Designing an antibody Fv against a DUF732 domain-containing protein

On this DUF732 domain-containing protein from Mycobacteriaceae, the binder covers a mostly helical surface where tyrosine and leucine side chains lie among charged and polar ones, with a loop at one edge. All structures and binding outcomes here are computed predictions, not assay results.

Target sequence: MMVKKTWTAVLIASAAALTFATPAHADPDSDFARELHTYGIYGQKDFNAWIGKIACKRLDRGVDVTAQDSAKFVSDQLLRGSSTEQAYQFLGAAMNYYCPDKRVLLTQ

Starting design: VH: QVQLVQSGAEVKKPGASVKVSCKASGYTFTSYYIHWVRQAPGQGLEWMGYINPDSGSTKYNEKFKGKATMTSDTSASTAYMELSSLRSDDTAVYYCARSLFFLNYLDYWGQGTTVTVSS VL: DIVMTQSPSTLSASVGDRVTITCKASQSVYSNLAWYQQKPGKAPKLLISDANTLQSGVPSRFSGSGSGTEFTLTISSLQPDDFATYFCQQHLFGLMTFGQGTKLEIK

Numbering runs sequentially along each chain. Binder residues are marked heavy or light, and unmarked residues belong to the target.

At the start, the heavy chain covers E85, Y88, Q89 and L106. The light chain spans the stretch from A26 to T38 and also meets N96, Y97 and R103. Each candidate is built on the current lead, the best design so far, and compared with it.

Candidate 1. Our calculations indicate that light L92->F, in CDR-L3, is about neutral toward complex formation. The leucine rests on Y97, and phenylalanine keeps that contact while reaching D31. Neighbouring light F93 loses D31 and trades its backbone hydrogen bond to T38 for packing, so gains and losses may cancel. The starting design remains the lead.

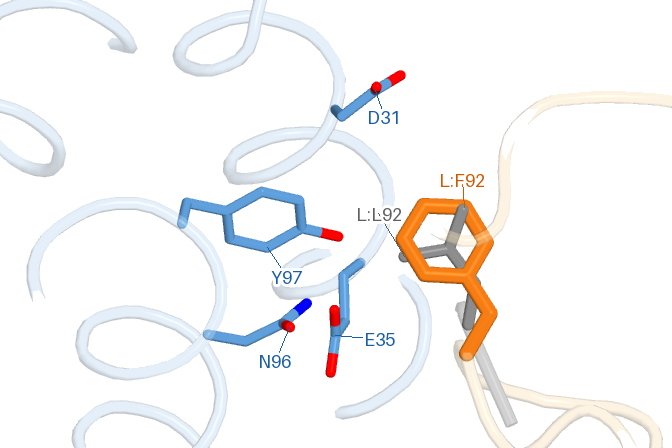
Light L92->F near D31 and Y97, with the old side chain gray, the new one orange and target residues blue. In every panel, a dashed line is a polar contact in that particular model; the text follows the consensus of the predictions, so the two can differ.

Candidate 2. Under heavy F102->K, predicted affinity goes down sharply. This CDR-H3 phenylalanine lies against Y88 and L106, whereas the lysine variant cannot be placed reliably. A charge probably suits that hydrophobic patch poorly, and the mutation is dropped.

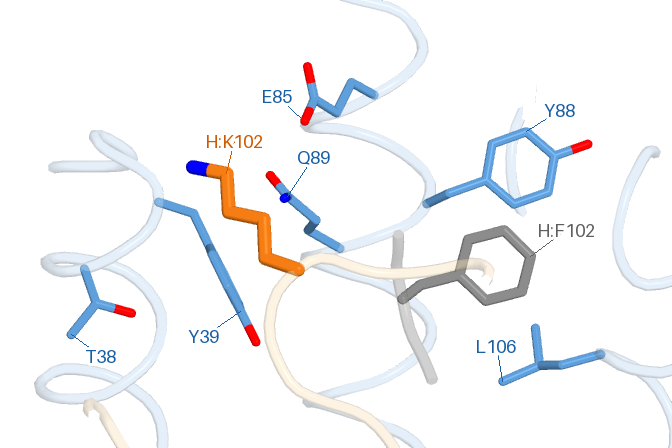
Heavy F102->K laid onto the earlier design's pose, near Y88, Q89 and L106.

Candidate 3. For modelled binding, heavy Y33->L is strongly detrimental. The CDR-H1 tyrosine presses against E85 and hydrogen-bonds to E85 and Q89. The variant's position is uncertain, but a leucine side chain cannot make those bonds, which plausibly explains the loss. Tyrosine stays.

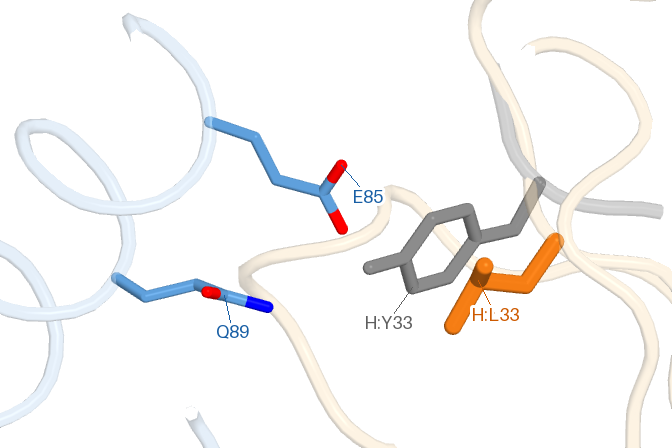
Heavy Y33->L with target residues E85 and Q89.

Candidate 4. Calculations indicate that heavy F101->N greatly disfavors complex formation. The CDR-H3 ring sits against E85 and Y88, and no dependable arrangement emerges with asparagine. The small polar amide probably cannot replace the ring's broad packing surface. The current lead stands.

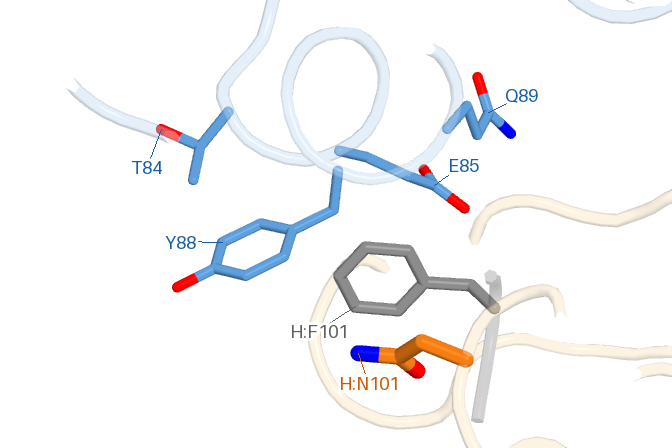
Heavy F101->N beside T84, E85, Y88 and Q89.

Candidate 5. Under heavy Y105->Q, computed affinity goes up. The CDR-H3 tyrosine only grazes T107, and glutamine makes no persistent target contact. Elsewhere, light N32 gains a hydrogen bond to R103, while heavy F102 leaves Y88, heavy L103 leaves L106, and light F93 loses its backbone bond to T38. These contacts do not readily explain the gain. The candidate becomes the current lead.

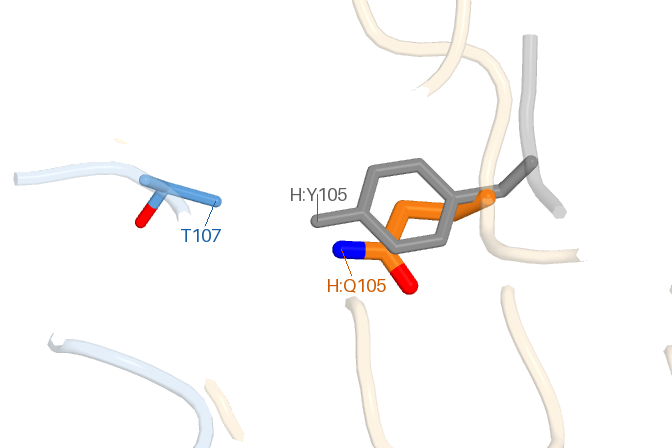
Heavy Y105->Q with target residue T107.

Candidate 6. For predicted binding, light N32->F is severely detrimental. In the current lead, this CDR-L1 asparagine lies against N96 and hydrogen-bonds to N96 and R103. Phenylalanine yields no trustworthy placement, perhaps because a bulky ring without hydrogen-bonding groups fits this polar spot badly. Asparagine is retained.

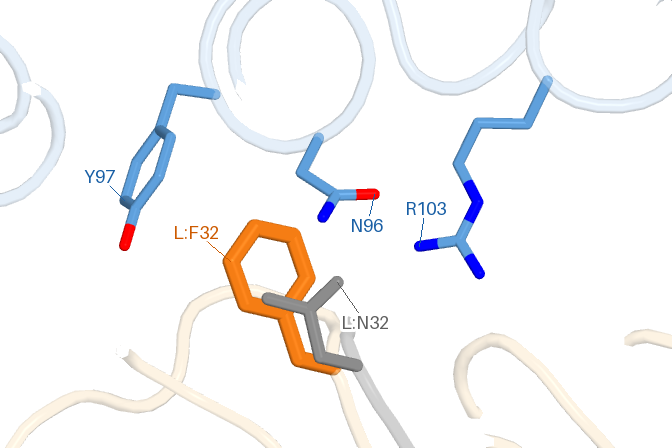
Light N32->F near N96, Y97 and R103.

Candidate 7. Our calculations indicate that light S31->R, in CDR-L1, disfavors complex formation. Serine hydrogen-bonds to R103, whereas arginine rests on P100 and forms a salt bridge with D101. Light N32 also loses its bond to R103. The new ion pair apparently fails to repay the disturbance around R103, so serine stays.

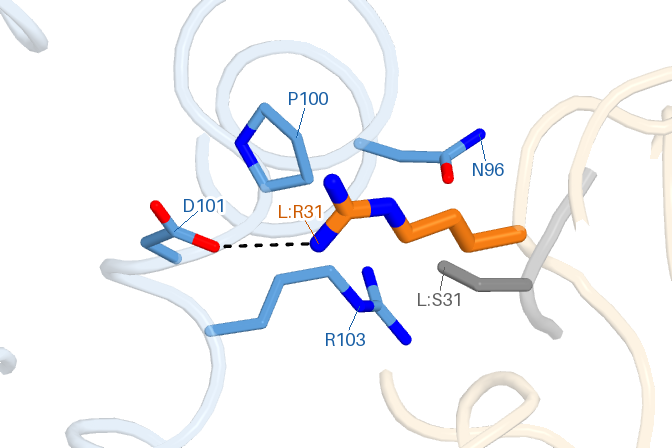
Light S31->R beside N96, P100, D101 and R103.

Candidate 8. Under heavy F102->E, expected affinity goes down. In the current lead the ring contacts Q89, G92 and L106, while glutamate contacts Y88 and L106. Heavy L103 regains L106, but light N32 loses its packing against N96 and its bond to R103. Together with the lysine result, this suggests that the site prefers a hydrophobic side chain to either charge. The mutation is discarded.

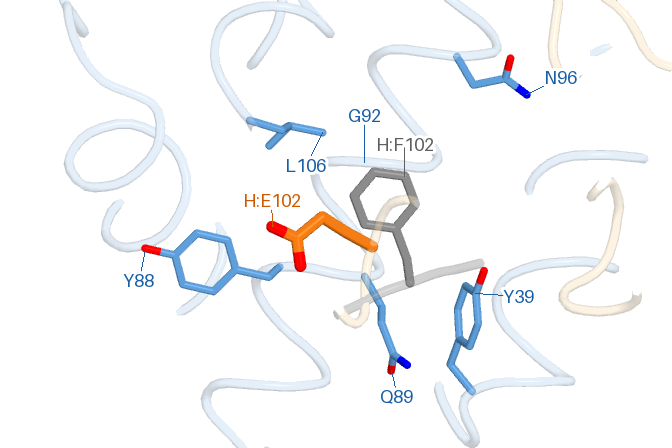
Heavy F102->E among Y88, Q89, G92 and L106.

Candidate 9. For computed binding, heavy F101->Y is beneficial. Phenylalanine at this stage contacts only E85. Tyrosine lies against E85, Y88 and Q89, with a backbone hydrogen bond to Q89. Heavy F102 returns to Y88 and heavy L103 to L106, although light N32 gives up its N96 packing and R103 bond. Fuller seating of CDR-H3 may explain the gain, and the mutation is carried forward.

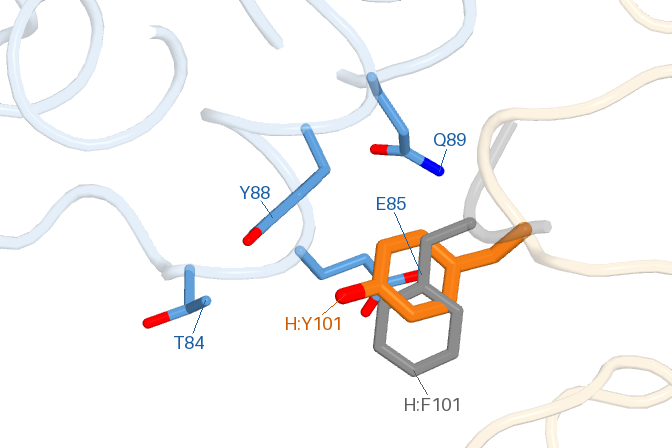
Heavy F101->Y with T84, E85, Y88 and Q89.

Candidate 10. Calculations indicate that light Q27->Y favors complex formation. The CDR-L1 glutamine has no lasting target contact, while tyrosine lies against A26 and D31 and hydrogen-bonds to D31. Light S31 gains a backbone bond to N96, and heavy Y101 loses its packing against Q89. The ring probably helps by extending the interface at its edge. This becomes the current lead.

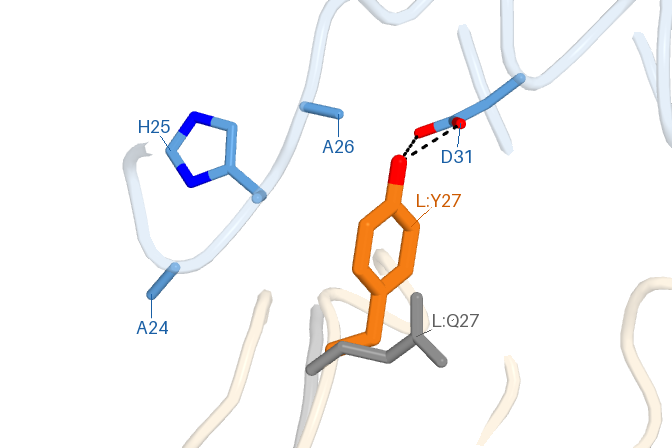
Light Q27->Y near A24, H25, A26 and D31.

Candidate 11. Under heavy N104->T, predicted affinity holds roughly steady. The CDR-H3 asparagine brushes Y39 and R103, and threonine brushes only R103. Heavy Y101 and heavy F102 pick up contacts with Q89 without evident benefit. The position seems peripheral, and the current lead is unchanged.

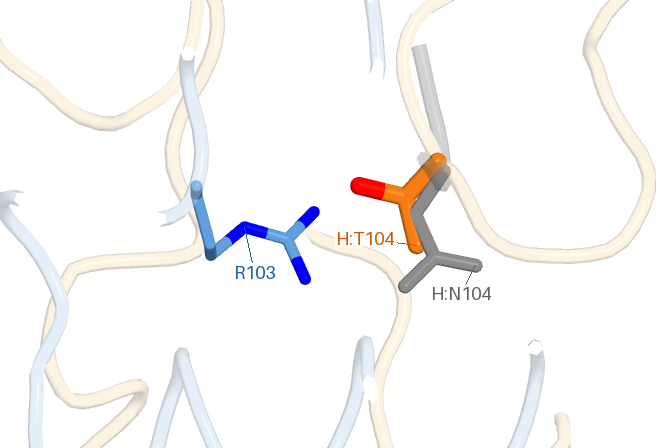
Heavy N104->T near R103, with the old binder laid onto the new pose.

Candidate 12. For modelled binding, light S28->G is detrimental. The CDR-L1 serine scarcely reaches A26, while glycine forms a hydrogen bond with A24, backbone to backbone. The contacts do not account for the decline, though glycine may make the loop costlier to order. Serine is kept.

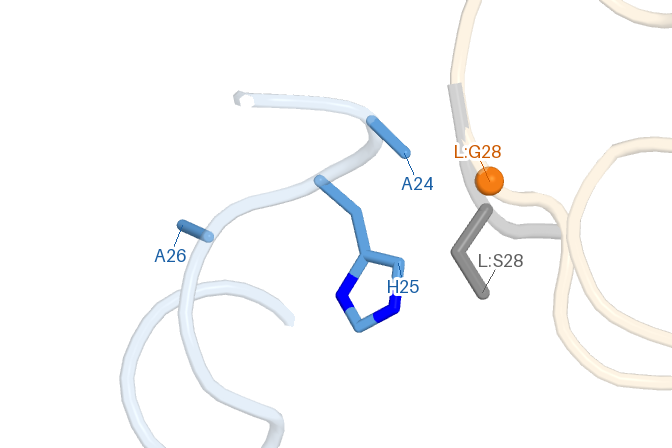
Light S28->G beside A24, H25 and A26.

Candidate 13. Our calculations indicate that light S28->D disfavors complex formation. Aspartate exchanges serine's faint contact with A26 for faint ones with A24 and H25, and light S31 and light N32 lose their backbone bonds to N96. Both replacements tried here may disturb a loop conformation that serine supports. The current lead stands.

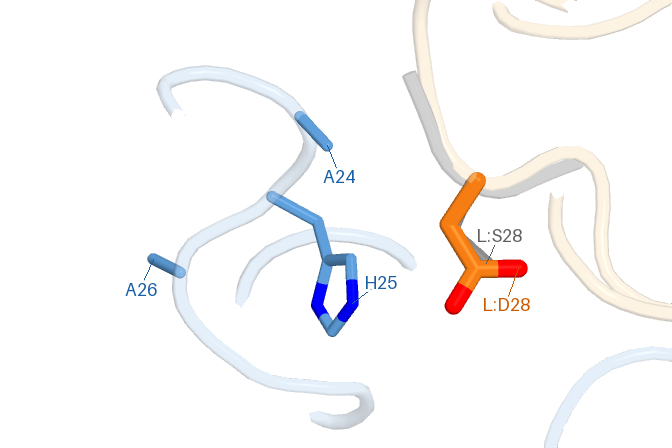
Light S28->D with A24, H25 and A26.

Candidate 14. Under light D50->E, computed affinity falls steeply. The CDR-L2 aspartate lies against R103 and forms a salt bridge with it. Glutamate still touches R103 but loses the bridge, suggesting that its extra methylene misplaces the charge. Light L92 gains contact with Y97, but light-chain backbone bonds to N96 and E35 disappear. Aspartate stays.

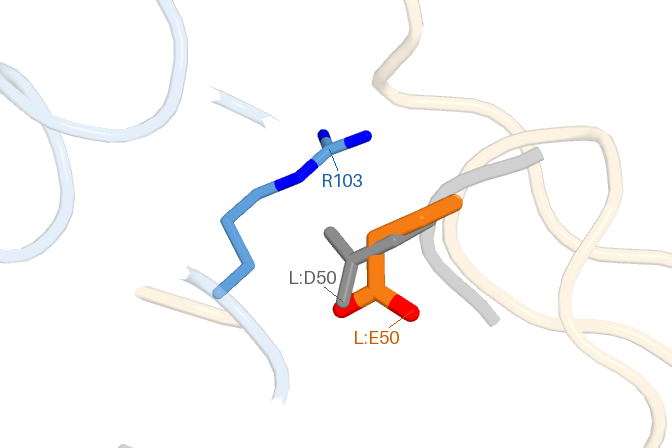
Light D50->E with target residue R103.

Candidate 15. For predicted binding, light F93->N is highly detrimental. The CDR-L3 phenylalanine spreads across D31, R34 and E35, with a backbone bond to E35. Asparagine offers only a hydrogen bond to the E35 backbone. Light S31 and light N32 lose their backbone bonds to N96, although light N32 makes other contacts there and light L92 gains Y97. Lost ring packing is the likely cost, and the mutation is dropped.

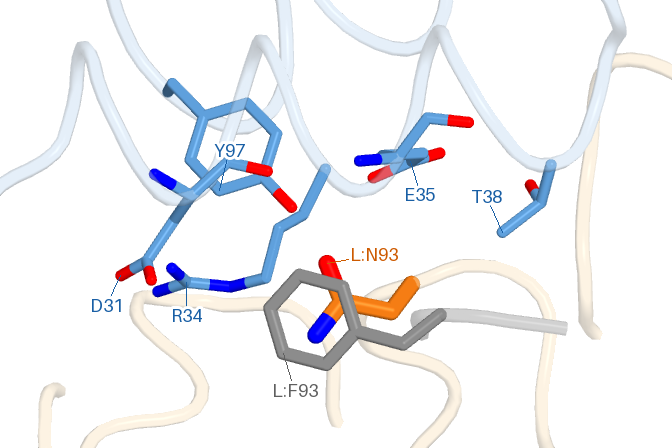
Light F93->N near D31, R34, E35 and T38.

The best design overall is candidate 10, which carries heavy F101->Y/Y105->Q and light Q27->Y. It is predicted to bind far better than the start, and its interface is modelled with confidence.

Final design: VH: QVQLVQSGAEVKKPGASVKVSCKASGYTFTSYYIHWVRQAPGQGLEWMGYINPDSGSTKYNEKFKGKATMTSDTSASTAYMELSSLRSDDTAVYYCARSLYFLNQLDYWGQGTTVTVSS VL: DIVMTQSPSTLSASVGDRVTITCKASYSVYSNLAWYQQKPGKAPKLLISDANTLQSGVPSRFSGSGSGTEFTLTISSLQPDDFATYFCQQHLFGLMTFGQGTKLEIK

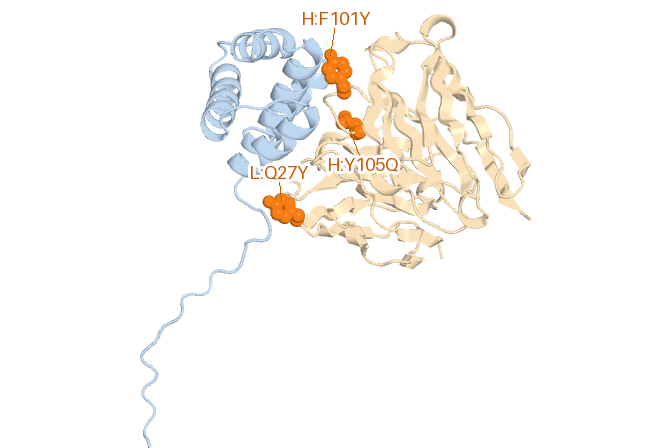
The final complex, with the target pale blue, the binder pale orange and side chains that differ from the start as orange spheres.

Against this target, the predictions favor aromatic packing supported by well-placed polar groups. On the heavy chain, that means tyrosine at 33 to hydrogen-bond with E85 and Q89, tyrosine at 101 against E85 and Y88, and phenylalanine at 102 over Y88 and L106. Glutamine is preferred to tyrosine at heavy 105, for unclear reasons. On the light chain, they favor tyrosine at 27 reaching D31, phenylalanine at 93 across D31, R34 and E35, small polar residues at 31 and 32 near N96, and a short aspartate at 50 paired with R103.

The predictions argue against charging heavy 102, removing the rings at heavy 33, heavy 101 or light 93, adding bulk at light 31 or light 32, lengthening light D50, and replacing light S28 with glycine or aspartate.